Point mutations in a nanobody against XisI

The target is the XisI protein from the Terrabacteria group.

Target sequence: MEQIERYRQIIRQMIETYAAIRPSRGEIEIETIFDAGNDHYELIYSGWNGPYRIHGSVLHVDIRNGKVWIQHDGTEDGIAEELVDAGIPREHIVLAFKPPAIRPHTDFAVA

Starting nanobody, numbered sequentially along the chain: DVQLQASGGGSVQAGGSLRLSCVASQNINSFLSIGWYRQVPGSQRERVALIFANTENYAGSVEGRFTISRDNAKNSIYLQMNNLKPEDSAVYYCRAMFRKRYWGQGTQVTVSS

This is the structural model for those sequences.
């Protein structure tokens, strides 16, 4: 319980940090979705860059079975190492955006 | 791009203190995390102290002896290192992260017994 709440706080703080910085281009709404009841945490961009529709997940992180699942990572260098630096053990982070066959070749959890 | 300049390293005897400084070329509030790593030759860099969002995180080996702090007006972070031990001898690096990781040049800390 204490550990999971700590993970929730870390994930929320990370997403809020990315949400506070506006994209350099376009008219973009920045939306966070924090569903602590089911442990789904999202950052979504929604808007327009000129004639082009911008709508999609920037970050999608879940907590499942006591581990942090990175479902989508739209950052250039990835957030997994930042979560490690914030105090989440590598064995409690799943790179869910990678095929399961690839995950054993990373330093992170398979599931 | 982002430049990080670390300073304040040197030689001290065990039990002594040093204060490291790191100046960033841009507003440090724009980073998800910023802090200090260290590396002994032949080993990987390891986290020493980090400000993640607004939360301080320390490696267990330095907790209670080292203190990280920031001065937003000067775009700077600091590492106050007290009660230094020979095992704290390493090259210390300033690092910042938001979307991408940026490393400063190292500054040598040598603690003699």
């Amino acid at each position: 319980m204490e550990q999971i709440e700590r993970y929730r706080q870390i994930i929320r703080q990370m997403i809020e940090t990315y949400a506070a910085i506006r994209p350099s281009r376009g008219e973009i709404e920045i939306e966070t979705i924090f569903d602590a009841g089911n442990d789904h945490y999202e950052l979504i961009y929604s808007g327009w860059n000129g004639p082009y529709r911008i709508h999609g997940s920037v970050l999608h992180v879940d907590i499942r079975n006591g581990k942090v699942w990175i479902q989508h990572d739209g950052t250039e260098d990835g957030i997994a190492e930042e979560l490690v630096d914030a105090g989440i053990p590598r064995e409690h982070i799943v790179l869910a955006f990678k095929p399961p066959a690839i995950r054993p070749h990373t330093d992170f959890a398979v599931a | 791009d982002v430049q990080l300049q670390a300073s304040g390293g040197g030689s001290v005897q065990a039990g002594g203190s040093l204060r490291l400084s790191c100046v960033a070329s841009q507003n440090i509030n724009s980073f998800l995390s910023i802090g200090w790593y260290r590396q002994v030759p032949g080993s990987q860099r390891e986290r020493v102290a980090l400000i993640f969002a607004n939360t301080e995180n320390y490696a267990g080996s330095v907790e209670g002896r080292f203190t990280i702090s920031r001065d937003n007006a000067k775009n700077s972070i600091y590492l106050q290192m007290n009660n230094l031990k020979p095992e704290d001898s390493a090259v210390y690096y300033c690092r910042a992260m938001f979307r991408k990781r940026y490393w400063g040049q190292g500054t040598q800390v040598t603690v003699s017994s």

All structures and binding outcomes here are computed, and none has been measured.

Mutant 1. Phe52 to Leu, in CDR2 of the nanobody, is predicted to weaken binding. In the starting design, the aromatic ring rests against Ile10, Met14, Glu82 and Ala86, all in helices of the target. With leucine, the model cannot place the binder reliably, so there are no new contacts to compare. The smaller, branched side chain may cover this mostly nonpolar patch less well. The starting design remains the template, the best design so far and the one to which mutations are applied.

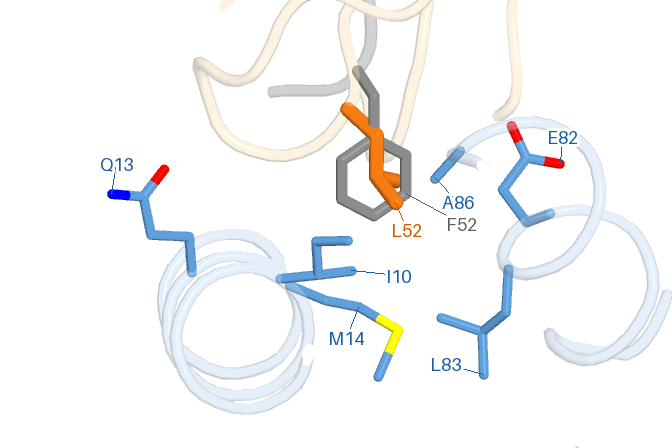
Phe52 to Leu, with the old side chain in gray, the new one in orange, and target residues including Ile10, Met14, Glu82 and Ala86 in blue. These views use one predicted model apiece and draw its polar contacts as dashes; some don't hold up in repeat predictions, and the text doesn't count them.

Mutant 2. With Phe98 to Arg, in CDR3, computed binding goes up sharply. Phenylalanine lies against target Tyr18 and Ile21, while arginine keeps the Ile21 contact and hydrogen-bonds to Tyr18 through its backbone. Elsewhere, binder Ser30 now touches target Ile21, and binder Arg101 settles against target Asp77. Binder Leu32 leaves target Thr17, and binder Arg99 loses its backbone bond to Tyr18. The gain may reflect this rearrangement or the added positive charge near an acidic surface, although Arg98 forms no salt bridge. This mutant becomes the template.

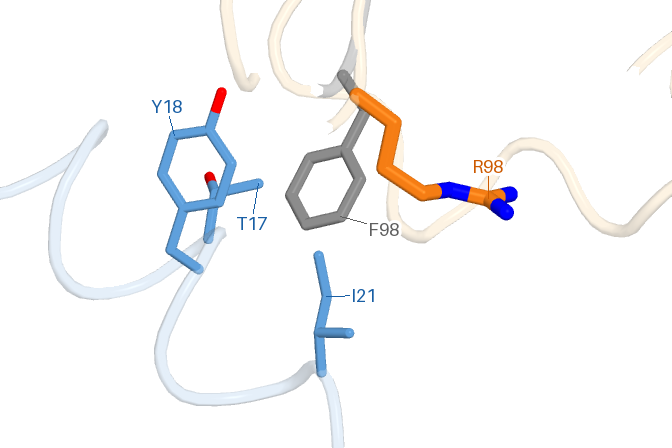
Phe98 to Arg, shown with target Thr17, Tyr18 and Ile21.

Mutant 3. Phe52 to Leu, now in the presence of Arg98, is predicted to weaken binding greatly. The template's ring touches target Ile10, Glu82 and Ala86, and the leucine version again yields no trustworthy arrangement of the complex. The change in CDR3 does not appear to make this CDR2 ring dispensable, and Phe52 stays.

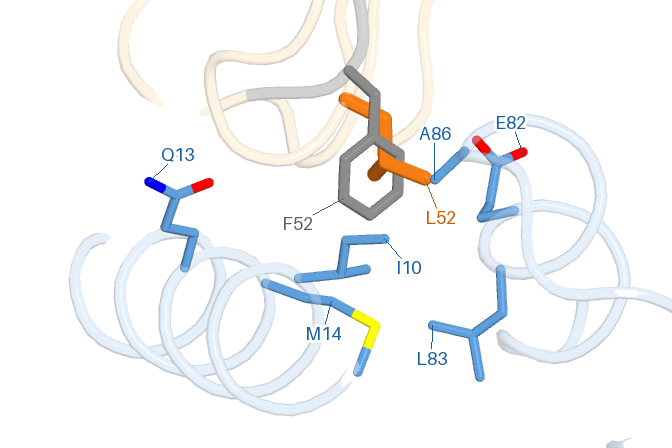
Phe52 to Leu, among target Ile10, Gln13, Met14, Glu82, Leu83 and Ala86.

Mutant 4. Ala53 to Leu, in CDR2, sends computed binding down steeply. The alanine methyl group sits against Gln13 on a target helix. The mutant's position on the target is uncertain, so contacts cannot explain the loss. One possibility is that there is too little room beside the helix for leucine. The template keeps Ala53.

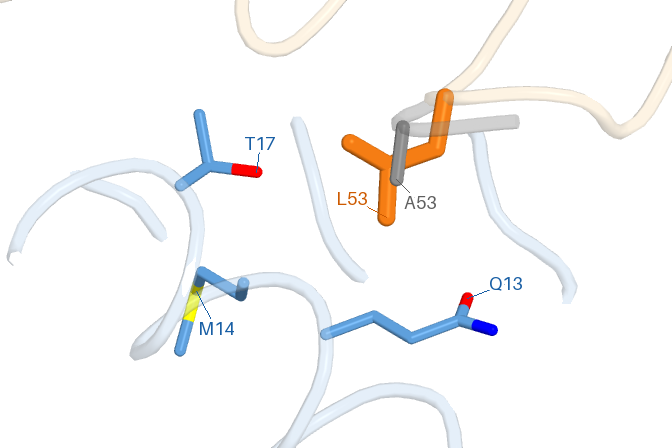
Ala53 to Leu, beside target Gln13, Met14 and Thr17.

Mutant 5. Glu56 to Ile in CDR2 and Arg99 to Tyr in CDR3 are together predicted to strengthen binding. Position 56 makes no consistent contact with the target before or after. At position 99, the main chain keeps its hydrogen bonds to the main chain of target Glu76 and Asp77, and the new ring adds packing against target Tyr18. That aromatic contact is a plausible source of the gain, but the mutations arrive together and neither can be credited alone. Both pass into the template.

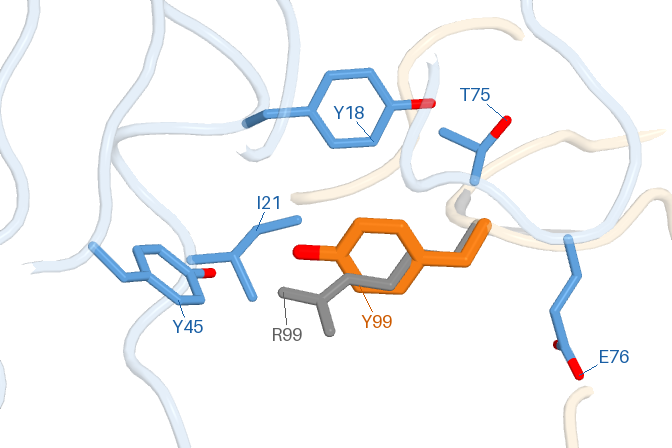
Arg99 to Tyr, with target Tyr18, Ile21, Tyr45, Thr75 and Glu76.

Mutant 6. For Leu32 to Arg, in CDR1, computed binding goes down by a wide margin. Leucine nestles against target Met14, Tyr18 and Glu82, whereas the arginine mutant has no dependable modelled fit. Although Glu82 offers an opposite charge, the methionine and tyrosine probably make this spot better suited to a compact hydrocarbon than to a long, charged side chain. Leu32 is retained.

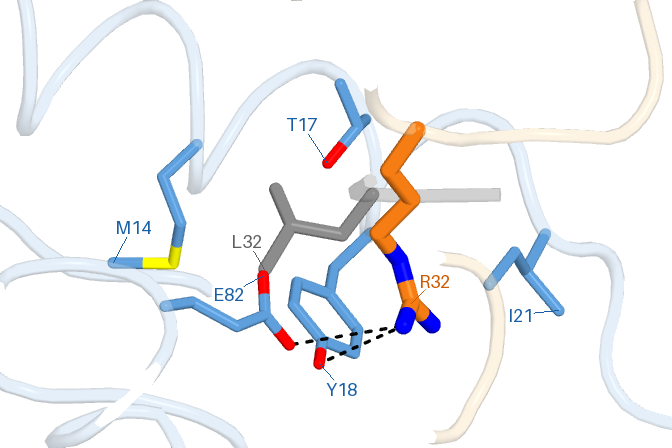
Leu32 to Arg, near target Met14, Thr17, Tyr18, Ile21 and Glu82.

Mutant 7. Lys100 to Arg, in CDR3, leaves predicted binding about the same. Both residues lie along Glu76 and Asp77 in a target loop. Each is long and positively charged, so the exchange seems to offer these acidic residues nothing new. The template keeps its lysine.

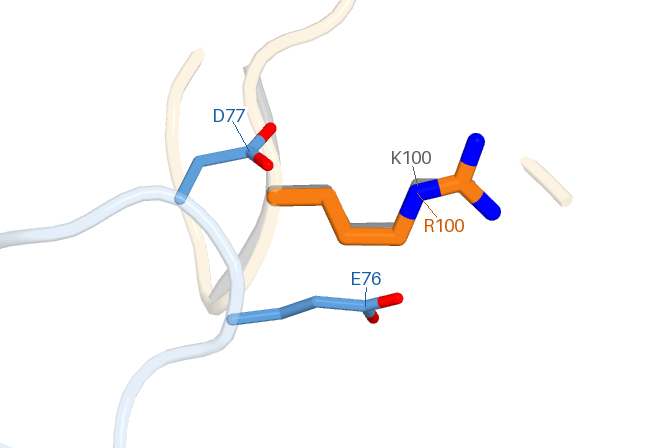
Lys100 to Arg, next to target Glu76 and Asp77.

Mutant 8. Phe52 to Asn is predicted to weaken binding severely. The mutation removes the CDR2 ring that covers target Ile10, Glu82 and Ala86, and the model finds no convincing placement for the resulting binder. A small polar amide and the nonpolar leucine both fall short here, which suggests that the size and flat shape of phenylalanine matter as well as its hydrophobicity. The template is unchanged.

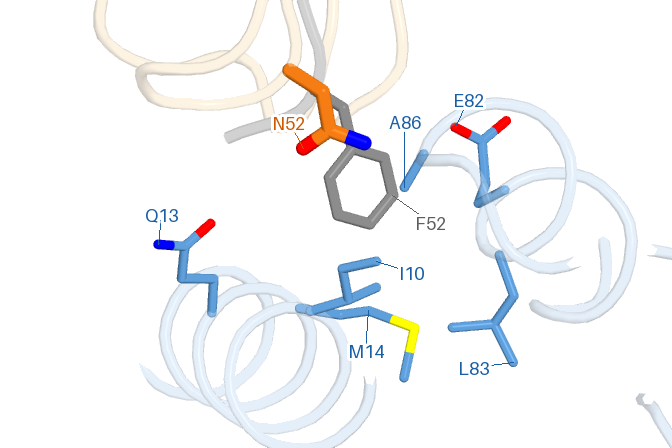
Phe52 to Asn, with target residues including Ile10, Met14, Glu82 and Ala86.

Mutant 9. After Ser33 to His, in CDR1, computed binding goes down markedly. Serine forms a hydrogen bond to target Glu82 in the template. The histidine complex is too uncertain for its contacts to be read. An imidazole ring can also form hydrogen bonds, but it may be too bulky to do so from the space a serine occupies. The mutation is dropped.

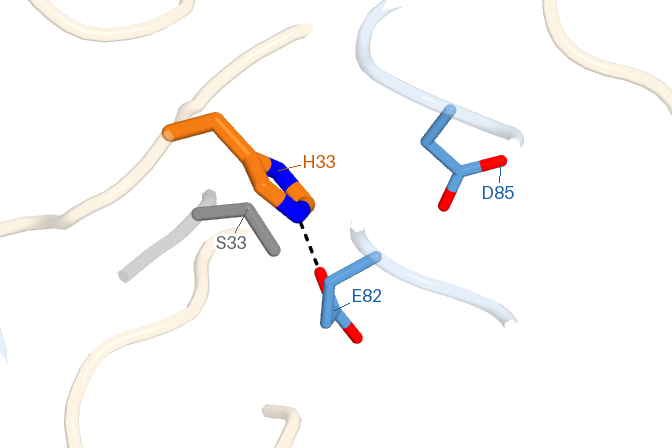
Ser33 to His, shown with target Glu82 and Asp85.

Mutant 10. Ser33 to Val is predicted to weaken binding. Valine still touches target Glu82 but has no hydroxyl to supply the hydrogen bond, and a new contact between binder Arg101 and target Glu81 does not make up the difference. Placing a nonpolar group against a carboxylate is likely to be costly. Taken with the larger loss for histidine, this points to a need for a side chain that is both small and polar, and Ser33 stays.

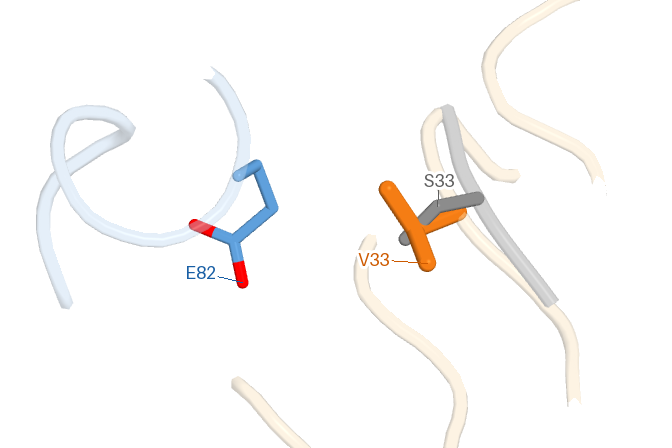
Ser33 to Val, beside target Glu82.

Mutant 11. Arg101 to Tyr, in CDR3, brings computed binding far down. Arginine forms a salt bridge with target Glu82 and hydrogen-bonds to the backbone of target Asp77 and Gly78. Tyrosine preserves the packing on Asp77 and the bond from its own backbone to that residue, but it loses the side-chain bonds to the loop and replaces the salt bridge with a hydrogen bond. Binder Leu32 also regains target Thr17, while binder Ser30 loses target Ile21. A neutral hydroxyl apparently cannot replace a charged group that engages loop and helix at once. Arg101 is kept.

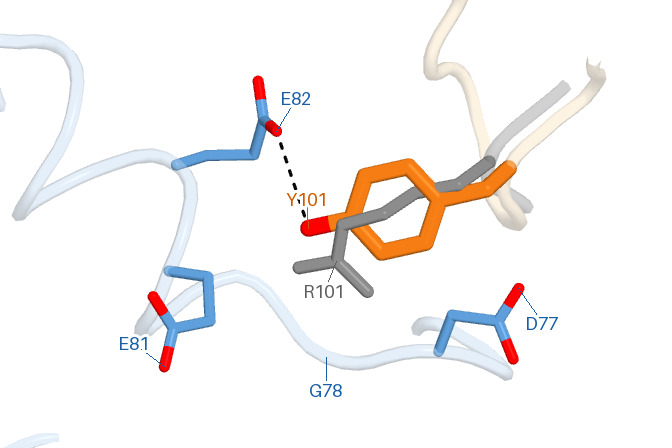
Arg101 to Tyr, with target Asp77, Gly78, Glu81 and Glu82.

Mutant 12. With Tyr99 to Trp, in CDR3, computed binding goes up. Tyrosine packs only against target Tyr18, whereas the larger indole also reaches target Ile21, Val58 and Thr75. The main-chain hydrogen bond with target Glu76 persists, though the one with Asp77 is lost. Broader coverage of this largely nonpolar surface probably outweighs the missing bond. Trp99 joins Ile56 and Arg98 in the template.

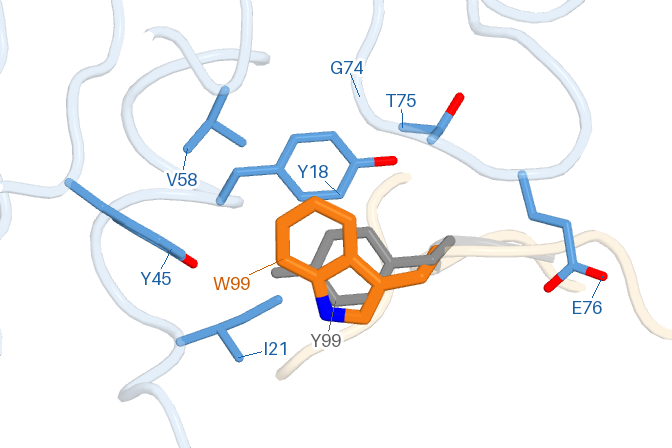
Tyr99 to Trp, among target residues including Tyr18, Ile21, Val58, Thr75 and Glu76.

Mutant 13. Lys100 to Arg, this time next to Trp99, makes no appreciable difference to computed binding. Lysine in this template touches target Glu76, and arginine keeps that contact while adding a salt bridge to the same residue. The contacts do not explain why this brings no benefit, though the cost of removing water from charged groups can offset their attraction. Lys100 remains in place.

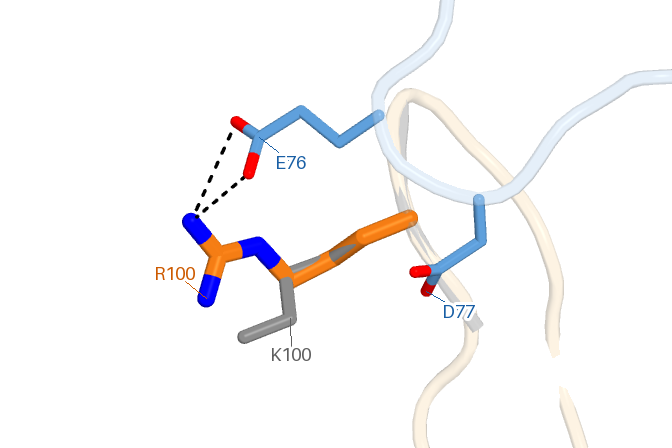
Lys100 to Arg, shown with target Glu76 and Asp77.

Mutant 14. Trp99 to Arg, which restores the starting residue, is predicted to weaken binding substantially. Arginine holds the main-chain bond with target Glu76 and gains a hydrogen bond to target Tyr45, but the packing against target Tyr18, Ile21, Val58 and Thr75 disappears. Binder Ser30 also parts from Ile21. Since Ile56 is present on both sides of the comparison, the loss traces to position 99, where all the variants fit a preference for a large aromatic surface. The template keeps Trp99.

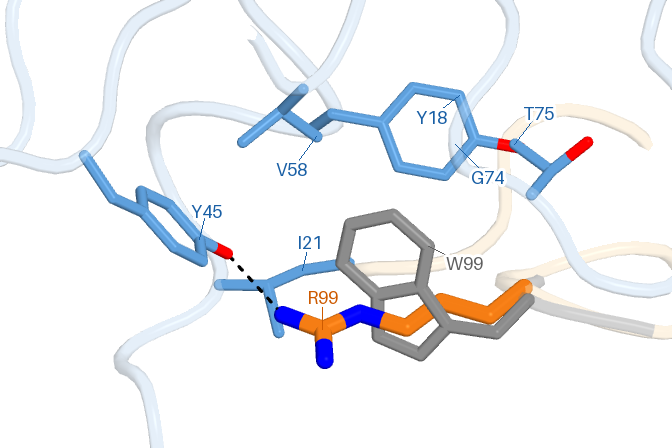
Trp99 to Arg, with target residues including Tyr18, Ile21, Tyr45, Val58 and Thr75.

Mutant 15. For Met97 to Ser, in CDR3, computed binding goes down. Methionine lies against target Thr75 and Glu82, and serine trades this packing for a hydrogen bond to Glu82. Other contacts shift too: the backbone bond to target Tyr18 passes from binder Arg98 to Trp99, and binder Arg47 exchanges its packing on target Asp85 for a bond to that residue's backbone. Binder Leu32 gains target Thr17, and binder Ser30 loses target Ile21. The short side chain may leave a gap around which its neighbors resettle. Met97 stays.

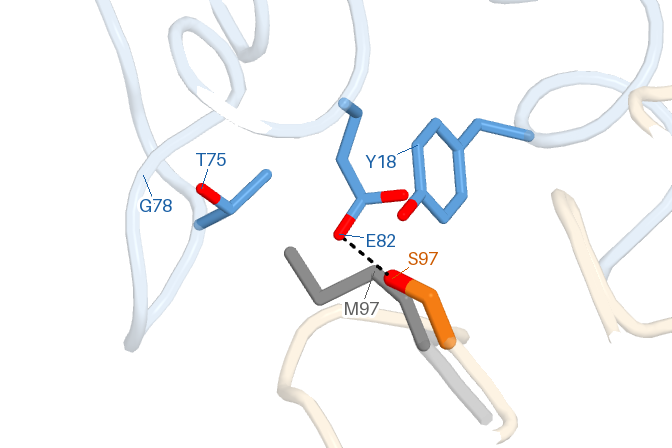
Met97 to Ser, near target Tyr18, Thr75, Gly78 and Glu82.

Mutant 16. With Ser30 to Thr, in CDR1, predicted binding holds roughly level. Either residue touches target Ile21, and the extra methyl group of threonine finds no new partner. The position seems to tolerate this small increase in size, and the template retains serine.

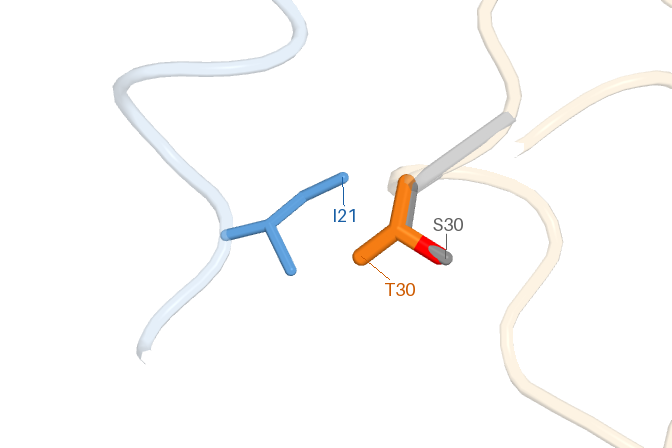
Ser30 to Thr, beside target Ile21.

The best design overall is mutant 12, which differs from the start by Glu56 to Ile, Phe98 to Arg and Arg99 to Trp. It is predicted to bind far more strongly than the starting nanobody, and its interface is modelled with confidence.

Final sequence: DVQLQASGGGSVQAGGSLRLSCVASQNINSFLSIGWYRQVPGSQRERVALIFANTINYAGSVEGRFTISRDNAKNSIYLQMNNLKPEDSAVYYCRAMRWKRYWGQGTQVTVSS

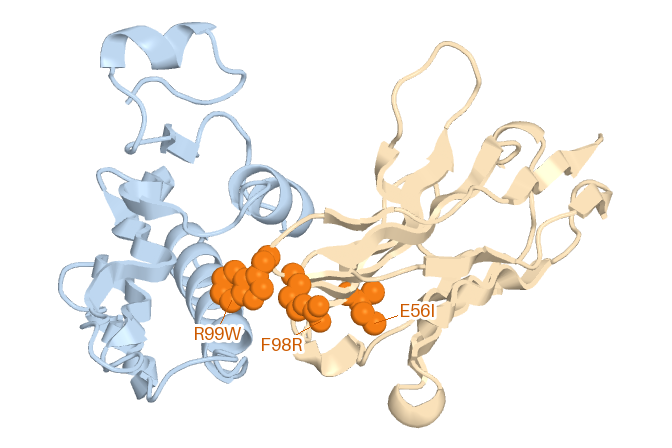
The whole final complex, with the target in pale blue, the binder in pale orange, and the side chains that differ from the start as orange spheres.

Against XisI, the predictions favor a binder that combines polar partners for the target's acidic residues with close packing on the nonpolar surfaces nearby. Target Glu82 is central, taking salt bridges from binder Arg95 and Arg101 and a hydrogen bond from the small hydroxyl side chain of binder Ser33. Arg101 also holds the target backbone at Asp77 and Gly78. Target Asp85 is met by binder Tyr37, Arg47, Leu50 and Arg95, although no mutation tests those positions.

For packing, the favored binder residues are a large aromatic at 99, with tryptophan the best of those tried, phenylalanine at 52, leucine at 32 and methionine at 97. Arginine is much preferred to phenylalanine at 98, and alanine to leucine at 53. Lysine and arginine do about equally well at 100, as do serine and threonine at 30, while the separate contribution of Ile56 is unknown.

The predictions argue against added bulk at 33 or 53, loss of the hydroxyl at 33, smaller side chains at 52 or 97, and tyrosine in place of Arg101. They also discourage adding positive charge indiscriminately: despite the acidic site, arginine at 32 or 99, in place of a side chain that packs on nonpolar surface, is predicted to weaken binding greatly.